Biochemist: A methionine on a target loop lies in the middle of this site, touched by two helices of a 71-residue minibinder. The target is a dinitrogenase iron-molybdenum cofactor biosynthesis domain-containing protein from Bacillota.

Its sequence is: MMIAAATEENGMSAVIPDTMERAKGVMLFDLETDDPPRFVTENLAKHIVEAQCEALLCGFIYDTQFFETVAGAGVTRYLAAGLTVEEAVTAMNAYQLNMIPDYVGGPGCSDHGHDHEDCGCEKS

The starting binder is: VKKLTEEELEAYLKAYKERFKKEGYDVSERVLKHMFAFAQRQYPDDEEAGLRQLEAFIENYIKYYKRRKAQ

This is the structural model for those sequences.
């Protein structure tokens, strides 16, 4: 099972930033094997989809095209901002993460254009 | 949503997988389990609100899948 994690740096102890767009790259790793993780810094959505990731551990997503690309490929987005990759995987395996339903300002967010909180639904 | 026994959970997973399959999407059990866990945390004593939350997740998930026009 391939997992993607948006991080500020290469490493499984790296922190997941508050927004997808602040990530320096994406860690790509398989929970079912001991294969070494990979870190990619460009063409992130393409790599996530081509690796056949089932999950993306990240912060809120402002880039609508990025969101649509990963969501349309069946990649589930989990809100993991502030956690390390290792912490986020533990929380995901324990079913403790909230799913990200839409990009910031998208129709799957119920709070249209309210304020600038990091709820993920403020800016349309 | 109340906490489910293993058998009750399996029955719900089967029903919701069929729901997604009618829309052309073979959703994973991991995704469905996360939806249930969230509904249980947010609405432990309000079954109707929990089910409404599950419906909202399902509708949004299917929306983006259909945009890709996958079979």
């Amino acid at each position: 099972m391939m997992i993607a994690a948006a991080t500020e740096e290469n490493g499984m102890s790296a922190v997941i930033p508050d927004t997808m767009e602040r990530a320096k790259g994406v860690m790509l790793f398989d929970l079912e094997t001991d294969d070494p993780p990979r870190f990619v810094t460009e063409n992130l959505a393409k790599h996530i989809v081509e690796a056949q990731c089932e999950a993306l551990l990240c912060g809120f997503i402002y880039d609508t095209q990025f969101f649509e690309t990963v969501a349309g490929a069946g990649v589930t987005r989990y809100l993991a901002a502030g956690l390390t990759v290792e912490e986020a995987v533990t929380a995901m395996n324990a079913y403790q993460l909230n799913m990200i339903p839409d990009y910031v300002g998208g129709p799957g967010c119920s709070d249209h254009g309210h304020d600038h909180e990091d709820c993920g639904c403020e800016k349309s | 949503v109340k906490k489910l026994t293993e058998e009750e959970l399996e029955a719900y997973l089967k029903a919701y997988k069929e729901r997604f399959k009618k829309e052309g999407y073979d959703v994973s059990e991991r995704v469905l389990k996360h939806m249930f866990a969230f509904a249980q945390r947010q609405y432990p004593d309000d079954e109707e609100a929990g089910l409404r939350q599950l419906e909202a997740f399902i509708e949004n998930y299917i929306k983006y899948y259909k945009r890709r026009k996958a079979q």

Structural biologist: Every structure and binding effect here is a computed estimate, which only experiments could confirm. Each round is compared with the incumbent, the best design so far.

Biochemist: Is this binder improved by p.Arg30Trp?

Structural biologist: It appears not; predicted binding hardly changes. On binder helix 2, Arg30 touches target Met1 and hydrogen-bonds to Asn93. Tryptophan gives up that bond and spreads over target Met1, Met92, Asn93 and Tyr95, perhaps an even trade. Arginine stays.

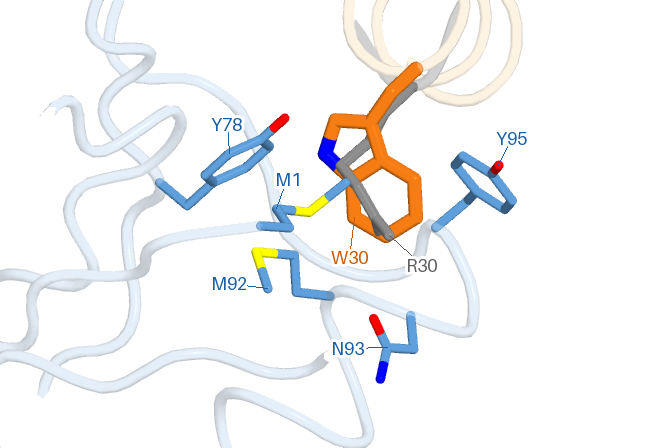
Binder p.Arg30Trp beside target Met1, Met92, Asn93 and Tyr95, with the old side chain gray, the new orange and target residues blue. Dashes in these pictures mark polar contacts in a single prediction; the text follows the consensus of the predictions, so the two can differ.

Biochemist: Is the variant with p.Arg41Gln and p.Tyr64His worse at binding than the incumbent?

Structural biologist: Yes, far worse in the prediction, with no reliable placement. Binder Arg41 normally hydrogen-bonds to target Asn98 and the Tyr95 backbone, while Tyr64, on helix 3, covers target Phe67, Glu68 and Ala71 and bonds to Asp102. Shorter replacements may not reach, but neither can be blamed individually.

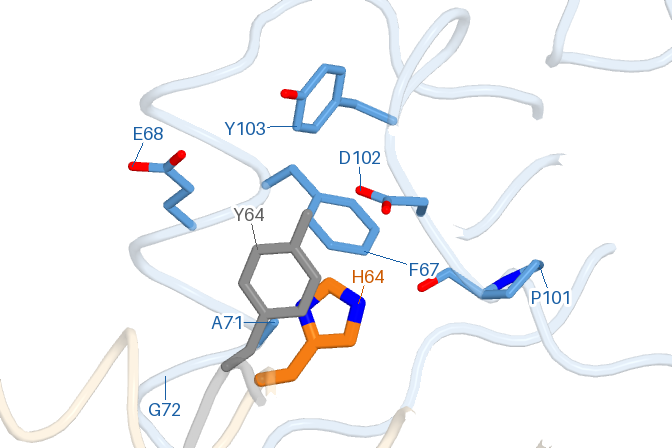
Binder p.Tyr64His, laid onto the earlier pose, near target Phe67, Glu68, Ala71 and Asp102.

Biochemist: Does p.Phe57Tyr strengthen or weaken the complex?

Structural biologist: It does neither, as modelled. Phe57 on binder helix 3 only grazes target Met99, whereas tyrosine rests against Pro101. Elsewhere, binder Arg30 reaches target Tyr95 and binder His34 loses its hydrogen bond to target Tyr78. The starting design stands.

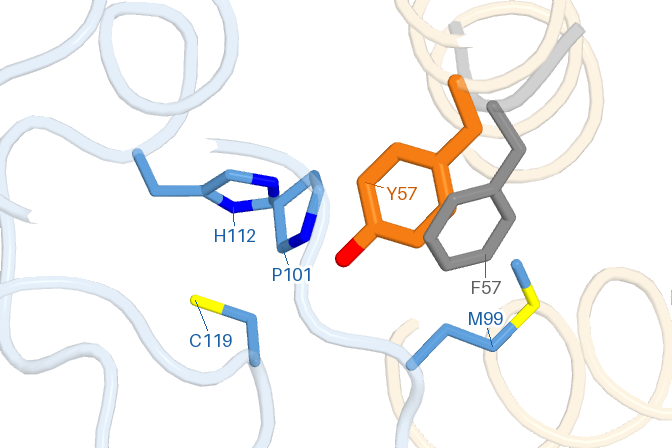
Binder p.Phe57Tyr with target Met99 and Pro101.

Biochemist: Is complex formation favoured or disfavoured by p.His34Asn with p.Phe38Glu?

Structural biologist: Favoured, by prediction, and both helix 2 mutations are kept. Asn34 loses histidine's hydrogen bonds to target Tyr78 and the Met92 backbone, but stays against Tyr78 and Tyr95 and bonds to the Leu97 backbone. Glu38 retains phenylalanine's contact with target Asn98 and adds a bond to the Met99 backbone. Polar groups plausibly suit this loop's exposed backbone, though I cannot divide the credit.

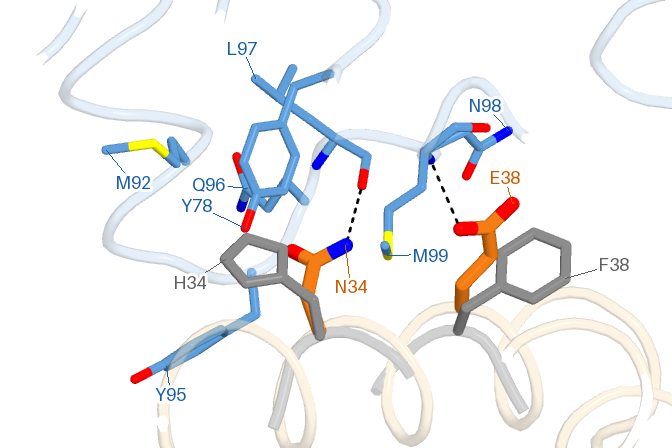
Binder p.His34Asn and p.Phe38Glu with target Tyr78, Tyr95, Leu97, Asn98 and Met99.

Biochemist: Is the new incumbent improved by p.Val31Thr?

Structural biologist: It appears not; computed binding is similar, so valine remains on helix 2. Threonine, much the same shape, keeps the contact with target Thr76 and adds a hydrogen bond, which may merely repay the cost of taking its hydroxyl out of water. Binder Asn34 also switches its bond from target Leu97 to Met92.

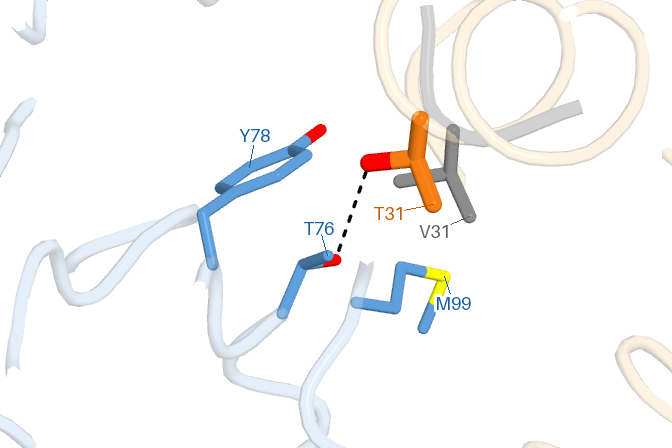
Binder p.Val31Thr with target Thr76, Tyr78 and Met99.

Biochemist: Does the variant with p.Arg30Phe, p.Lys33Arg and p.Lys63Arg bind worse than the incumbent?

Structural biologist: No, it's predicted to be better, and all three carry forward. Phe30 exchanges arginine's hydrogen bond for packing across target Met1, Met92, Asn93 and Tyr95. Arg33 leans on target Tyr95 as lysine did. On helix 3, Arg63 drops lysine's salt bridge to target Asp102 and touches Pro107. Crediting the ring is tempting, but tryptophan reaches the same residues without benefit.

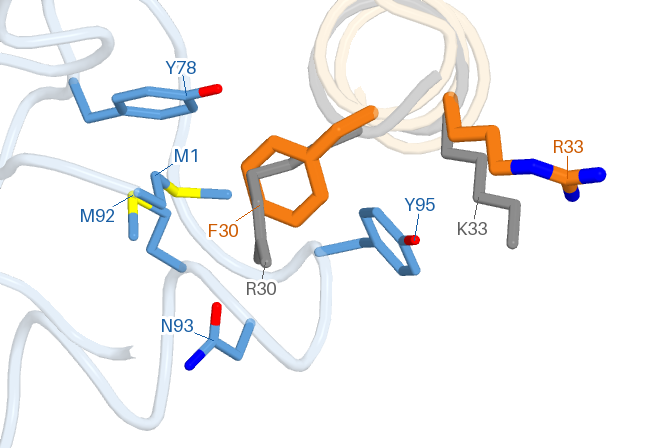
Binder p.Arg30Phe and p.Lys33Arg with target Met1, Met92, Asn93 and Tyr95.

Biochemist: Do p.Tyr25Phe and p.Arg67Met strengthen or weaken the complex?

Structural biologist: They weaken it in the model and are dropped. Tyr25, in a binder loop, hydrogen-bonds to the target Gly74 backbone; phenylalanine lacks the hydroxyl and makes no lasting contact. On helix 3, Met67 still touches target Glu68 but cannot form arginine's salt bridge. Either polar loss could matter.

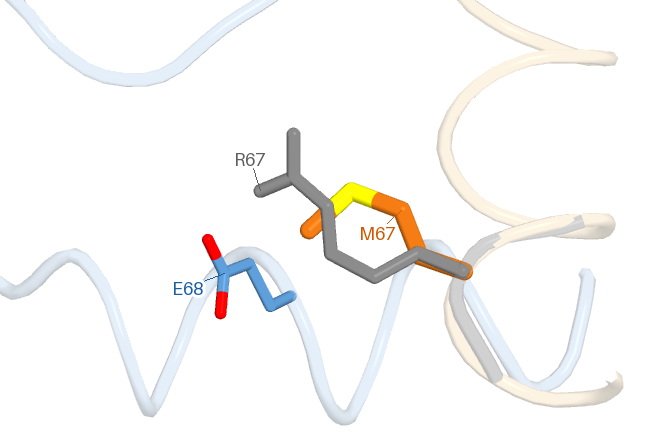
Binder p.Arg67Met beside target Glu68.

Biochemist: Is complex formation favoured or disfavoured by p.Tyr61Trp?

Structural biologist: Disfavoured, the prediction says. Tyr61 on binder helix 3 lies against target Thr76 and hydrogen-bonds to it. Tryptophan meets target Gly74 instead, and binder Phe57 slips from target Pro101 to Met99. The double ring may be too bulky for this spot.

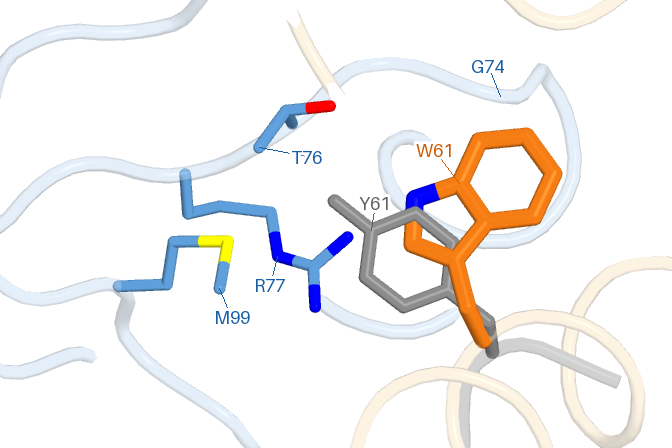
Binder p.Tyr61Trp with target Gly74, Thr76 and Met99.

Biochemist: Is the binder improved by p.Glu38Thr?

Structural biologist: It appears not; expected binding is about level. Threonine preserves glutamate's contact with target Asn98 and its bond to the Met99 backbone. The binder shifts, losing hydrogen bonds to target Gly74 and Pro101 while gaining one to Glu68. Glutamate stays.

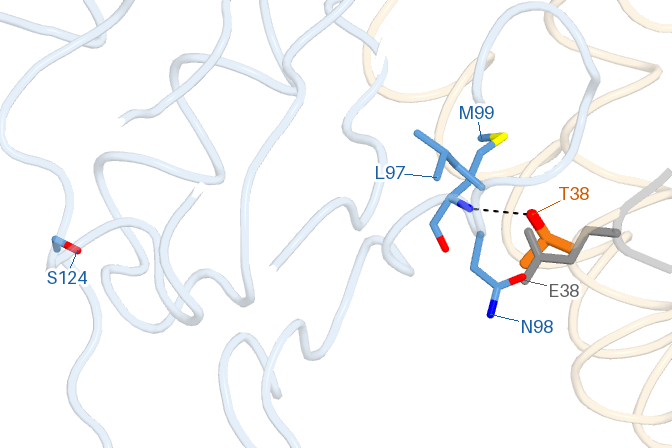
Binder p.Glu38Thr with target Leu97, Asn98 and Met99.

Biochemist: Is the variant with p.Phe30Ser, p.Arg33Gln and p.Arg41Met worse than the incumbent?

Structural biologist: Yes, predicted binding is far worse, and no trustworthy arrangement emerges. In the incumbent, Phe30 and Arg33 both meet target Tyr95, while Arg41 bonds to target Asn98 and the Tyr95 and Leu97 backbones. Serine offers little surface and methionine cannot donate those bonds, so several holds on one loop probably fail together.

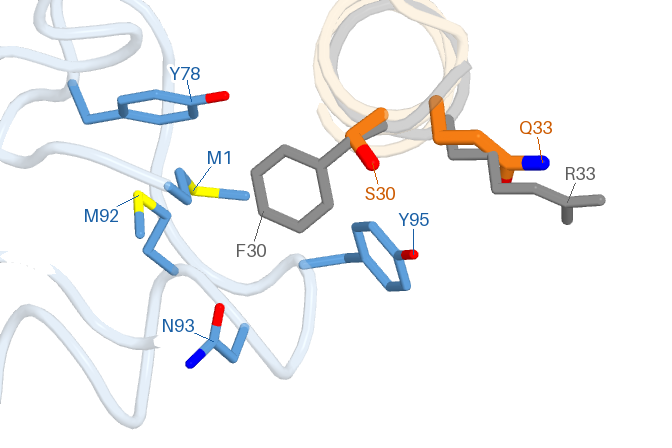
Binder p.Phe30Ser and p.Arg33Gln, laid onto the earlier pose, near target Met1, Met92 and Tyr95.

Biochemist: Does p.Phe30Asn alone strengthen or weaken the complex?

Structural biologist: It weakens the modelled complex greatly, leaving its geometry uncertain. Asparagine is presumably too small and polar to replace the ring across target Met1, Met92, Asn93 and Tyr95. Arginine and tryptophan, both tolerated earlier, offer much more packing surface.

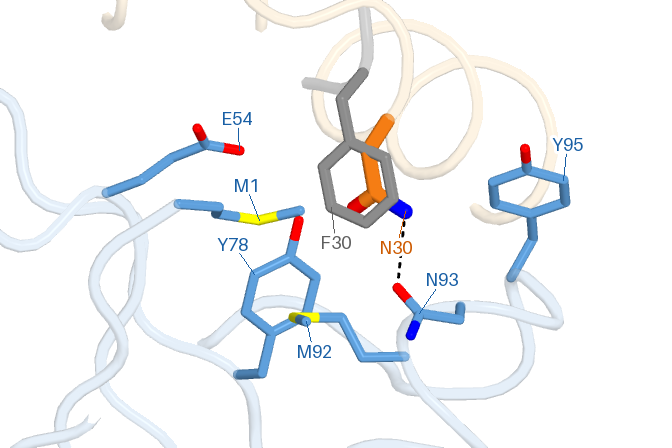
Binder p.Phe30Asn with target Met1, Met92, Asn93 and Tyr95.

Biochemist: Is complex formation favoured or disfavoured by p.Tyr61Phe?

Structural biologist: Favoured, as computed, giving a new incumbent. The ring stays against target Thr76 without the hydrogen bond, suggesting that fit matters more here than the hydroxyl. Elsewhere, binder Tyr65 reaches target Gly74 and binder Lys66 bonds to target Gly72, although the hydrogen bond to target Gly74 and salt bridge to Glu68 disappear.

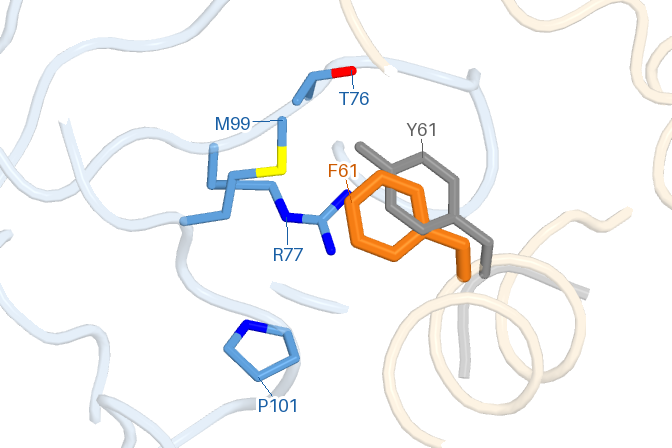
Binder p.Tyr61Phe with target Thr76, Arg77 and Met99.

Biochemist: Is the binder improved by p.Tyr25Ala, p.Glu38Tyr and p.Phe61Ile together?

Structural biologist: It appears not; predicted binding worsens sharply, with no dependable fit. The original side chains meet target Gly74, Asn98 and Thr76, respectively. Removing two rings while adding one beside the target loop may spoil the match, but the effects cannot be separated.

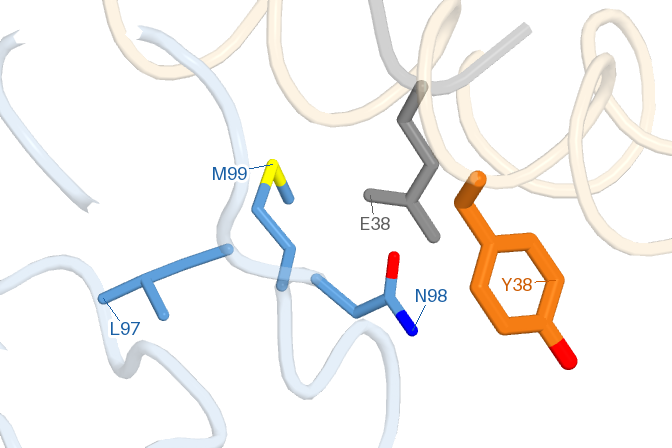
Binder p.Glu38Tyr with target Leu97, Asn98 and Met99.

Biochemist: Is the p.Asn34Arg variant worse at binding than the incumbent?

Structural biologist: Yes, far worse by prediction, and its position on the target is unresolved. Binder Asn34 nestles among target Tyr78, Tyr95 and Met99. That space accepts histidine too, but long, charged arginine probably does not fit.

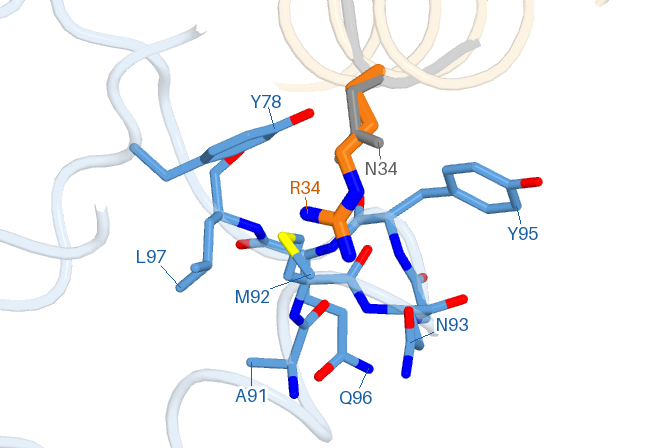
Binder p.Asn34Arg, laid onto the earlier pose, near target Tyr78, Met92 and Tyr95.

Biochemist: Do p.Arg41Gly, p.Asn60Gln and p.Phe61Ile strengthen or weaken the complex?

Structural biologist: They weaken it severely in the model, which yields no credible placement. Glycine removes Arg41's bonds to the target loop and may loosen helix 2. Glutamine lengthens a helix 3 residue that bonds to target Pro101 and Asp102, and isoleucine replaces the ring against target Thr76. Any could contribute.

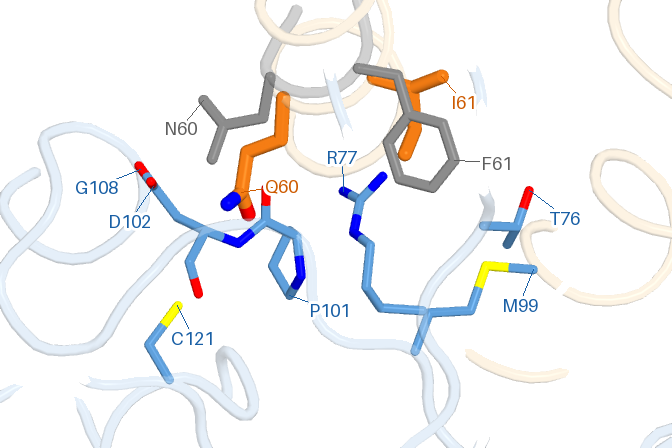
Binder p.Asn60Gln and p.Phe61Ile, laid onto the earlier pose, near target Thr76, Pro101 and Asp102.

Biochemist: Is complex formation favoured or disfavoured by p.Glu38Ser?

Structural biologist: Strongly disfavoured, as predicted. Serine keeps the bond to the target Met99 backbone and adds one to Asn98, but no longer packs against Asn98. Some helix 3 contacts change too. Since glutamate and threonine both provide that packing, it may matter, though the contacts hardly explain so large a drop.

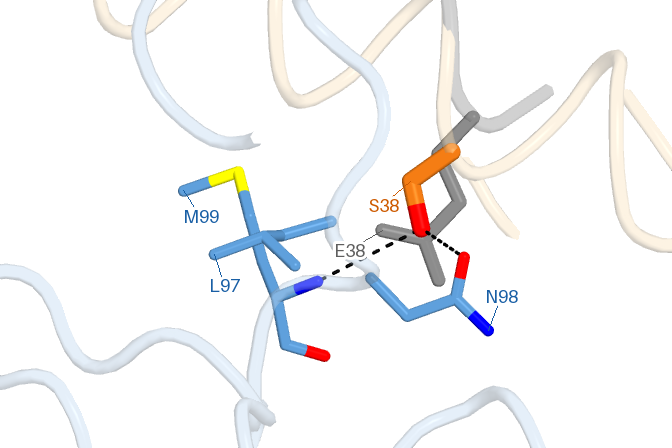
Binder p.Glu38Ser with target Leu97, Asn98 and Met99.

Biochemist: Is the binder improved by p.Asn34Asp?

Structural biologist: It appears not; computed binding is much worse, with no settled arrangement. Aspartate matches asparagine's size, but is charged and cannot donate a side-chain hydrogen bond. Burying that charge among target Tyr78, Tyr95 and Met99 is probably costly.

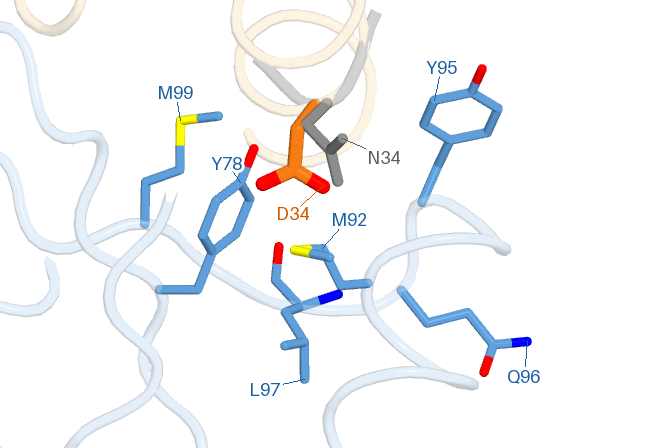
Binder p.Asn34Asp, laid onto the earlier pose, near target Tyr78, Tyr95 and Met99.

Biochemist: Does the p.Lys66Asn variant bind worse than the incumbent?

Structural biologist: Yes, it's expected to be worse, so lysine stays. On binder helix 3, Lys66 rests against target Gly72, their backbones hydrogen-bonded, while asparagine holds no consistent contact. That bond needs no particular side chain, so the cause may be indirect, perhaps asparagine's poorer fit in helices.

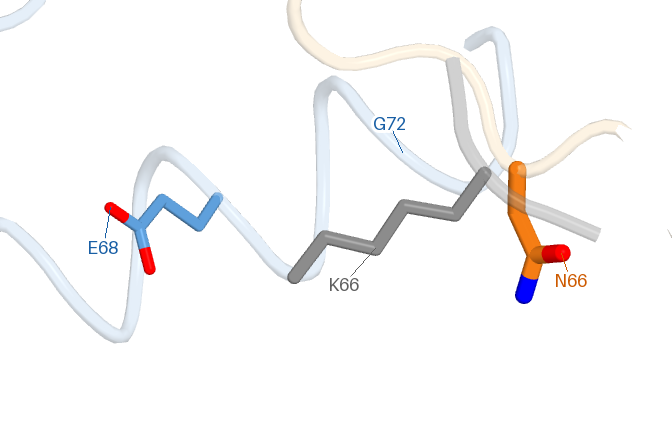
Binder p.Lys66Asn with target Glu68 and Gly72.

Biochemist: Does p.Asn60Ser strengthen or weaken the complex?

Structural biologist: It strengthens the predicted complex and is kept. Like asparagine, serine touches target Pro101 and hydrogen-bonds to its backbone and to Asp102. Binder Arg67 regains its salt bridge to target Glu68, while binder Lys66 loses its bond to target Gly72. The shorter side chain may let helix 3 settle differently; its own contacts don't explain the gain.

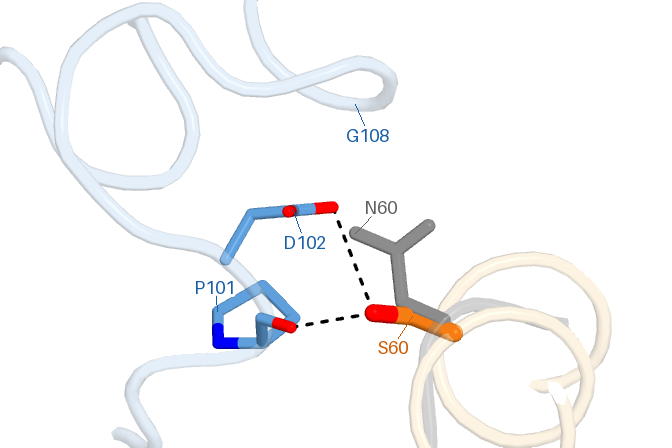
Binder p.Asn60Ser with target Pro101 and Asp102.

Biochemist: Which design is best overall?

Structural biologist: This incumbent, predicted to bind far better than the start, with a confidently modelled interface. It carries p.Arg30Phe, p.Lys33Arg, p.His34Asn, p.Phe38Glu, p.Asn60Ser, p.Tyr61Phe and p.Lys63Arg.

Its sequence is: VKKLTEEELEAYLKAYKERFKKEGYDVSEFVLRNMFAEAQRQYPDDEEAGLRQLEAFIESFIRYYKRRKAQ

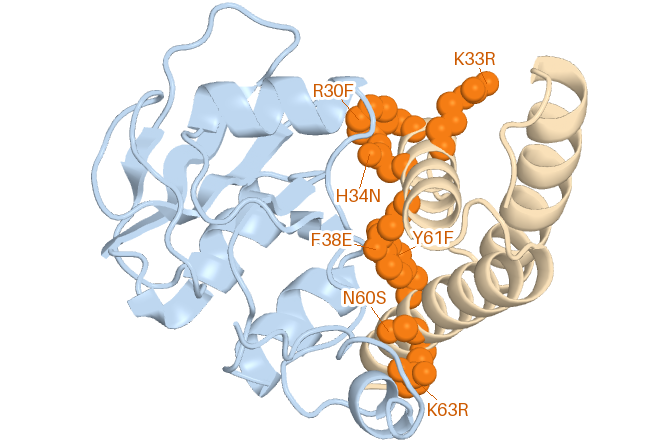
The final complex, target pale blue and binder pale orange, with side chains that differ from the start as orange spheres.

Biochemist: So what does this target want from a binder?

Structural biologist: On binder helix 2, the predictions favour a large side chain such as Phe30 over target Met1, Met92 and Tyr95, and compact, neutral Asn34 beside target Tyr78. Binder position 38 seems best when it both packs against target Asn98 and bonds to the Met99 backbone, as glutamate and threonine do. Binder Arg41 donates hydrogen bonds along the same loop.

On helix 3, they favour small, polar Ser60 by target Pro101, the plain ring of Phe61 against target Thr76, and Tyr64 across target Phe67 and Ala71. Binder Arg63 and Arg67 pair with target Asp102 and Glu68 in the final model. The case for these two arginines, Arg41 and Tyr64 is less direct, since none changes alone.

The predictions argue against a small polar residue at binder position 30, either charge at 34, serine at 38, tryptophan at 61 and asparagine at 66. They also caution against giving up close packing for an extra hydrogen bond.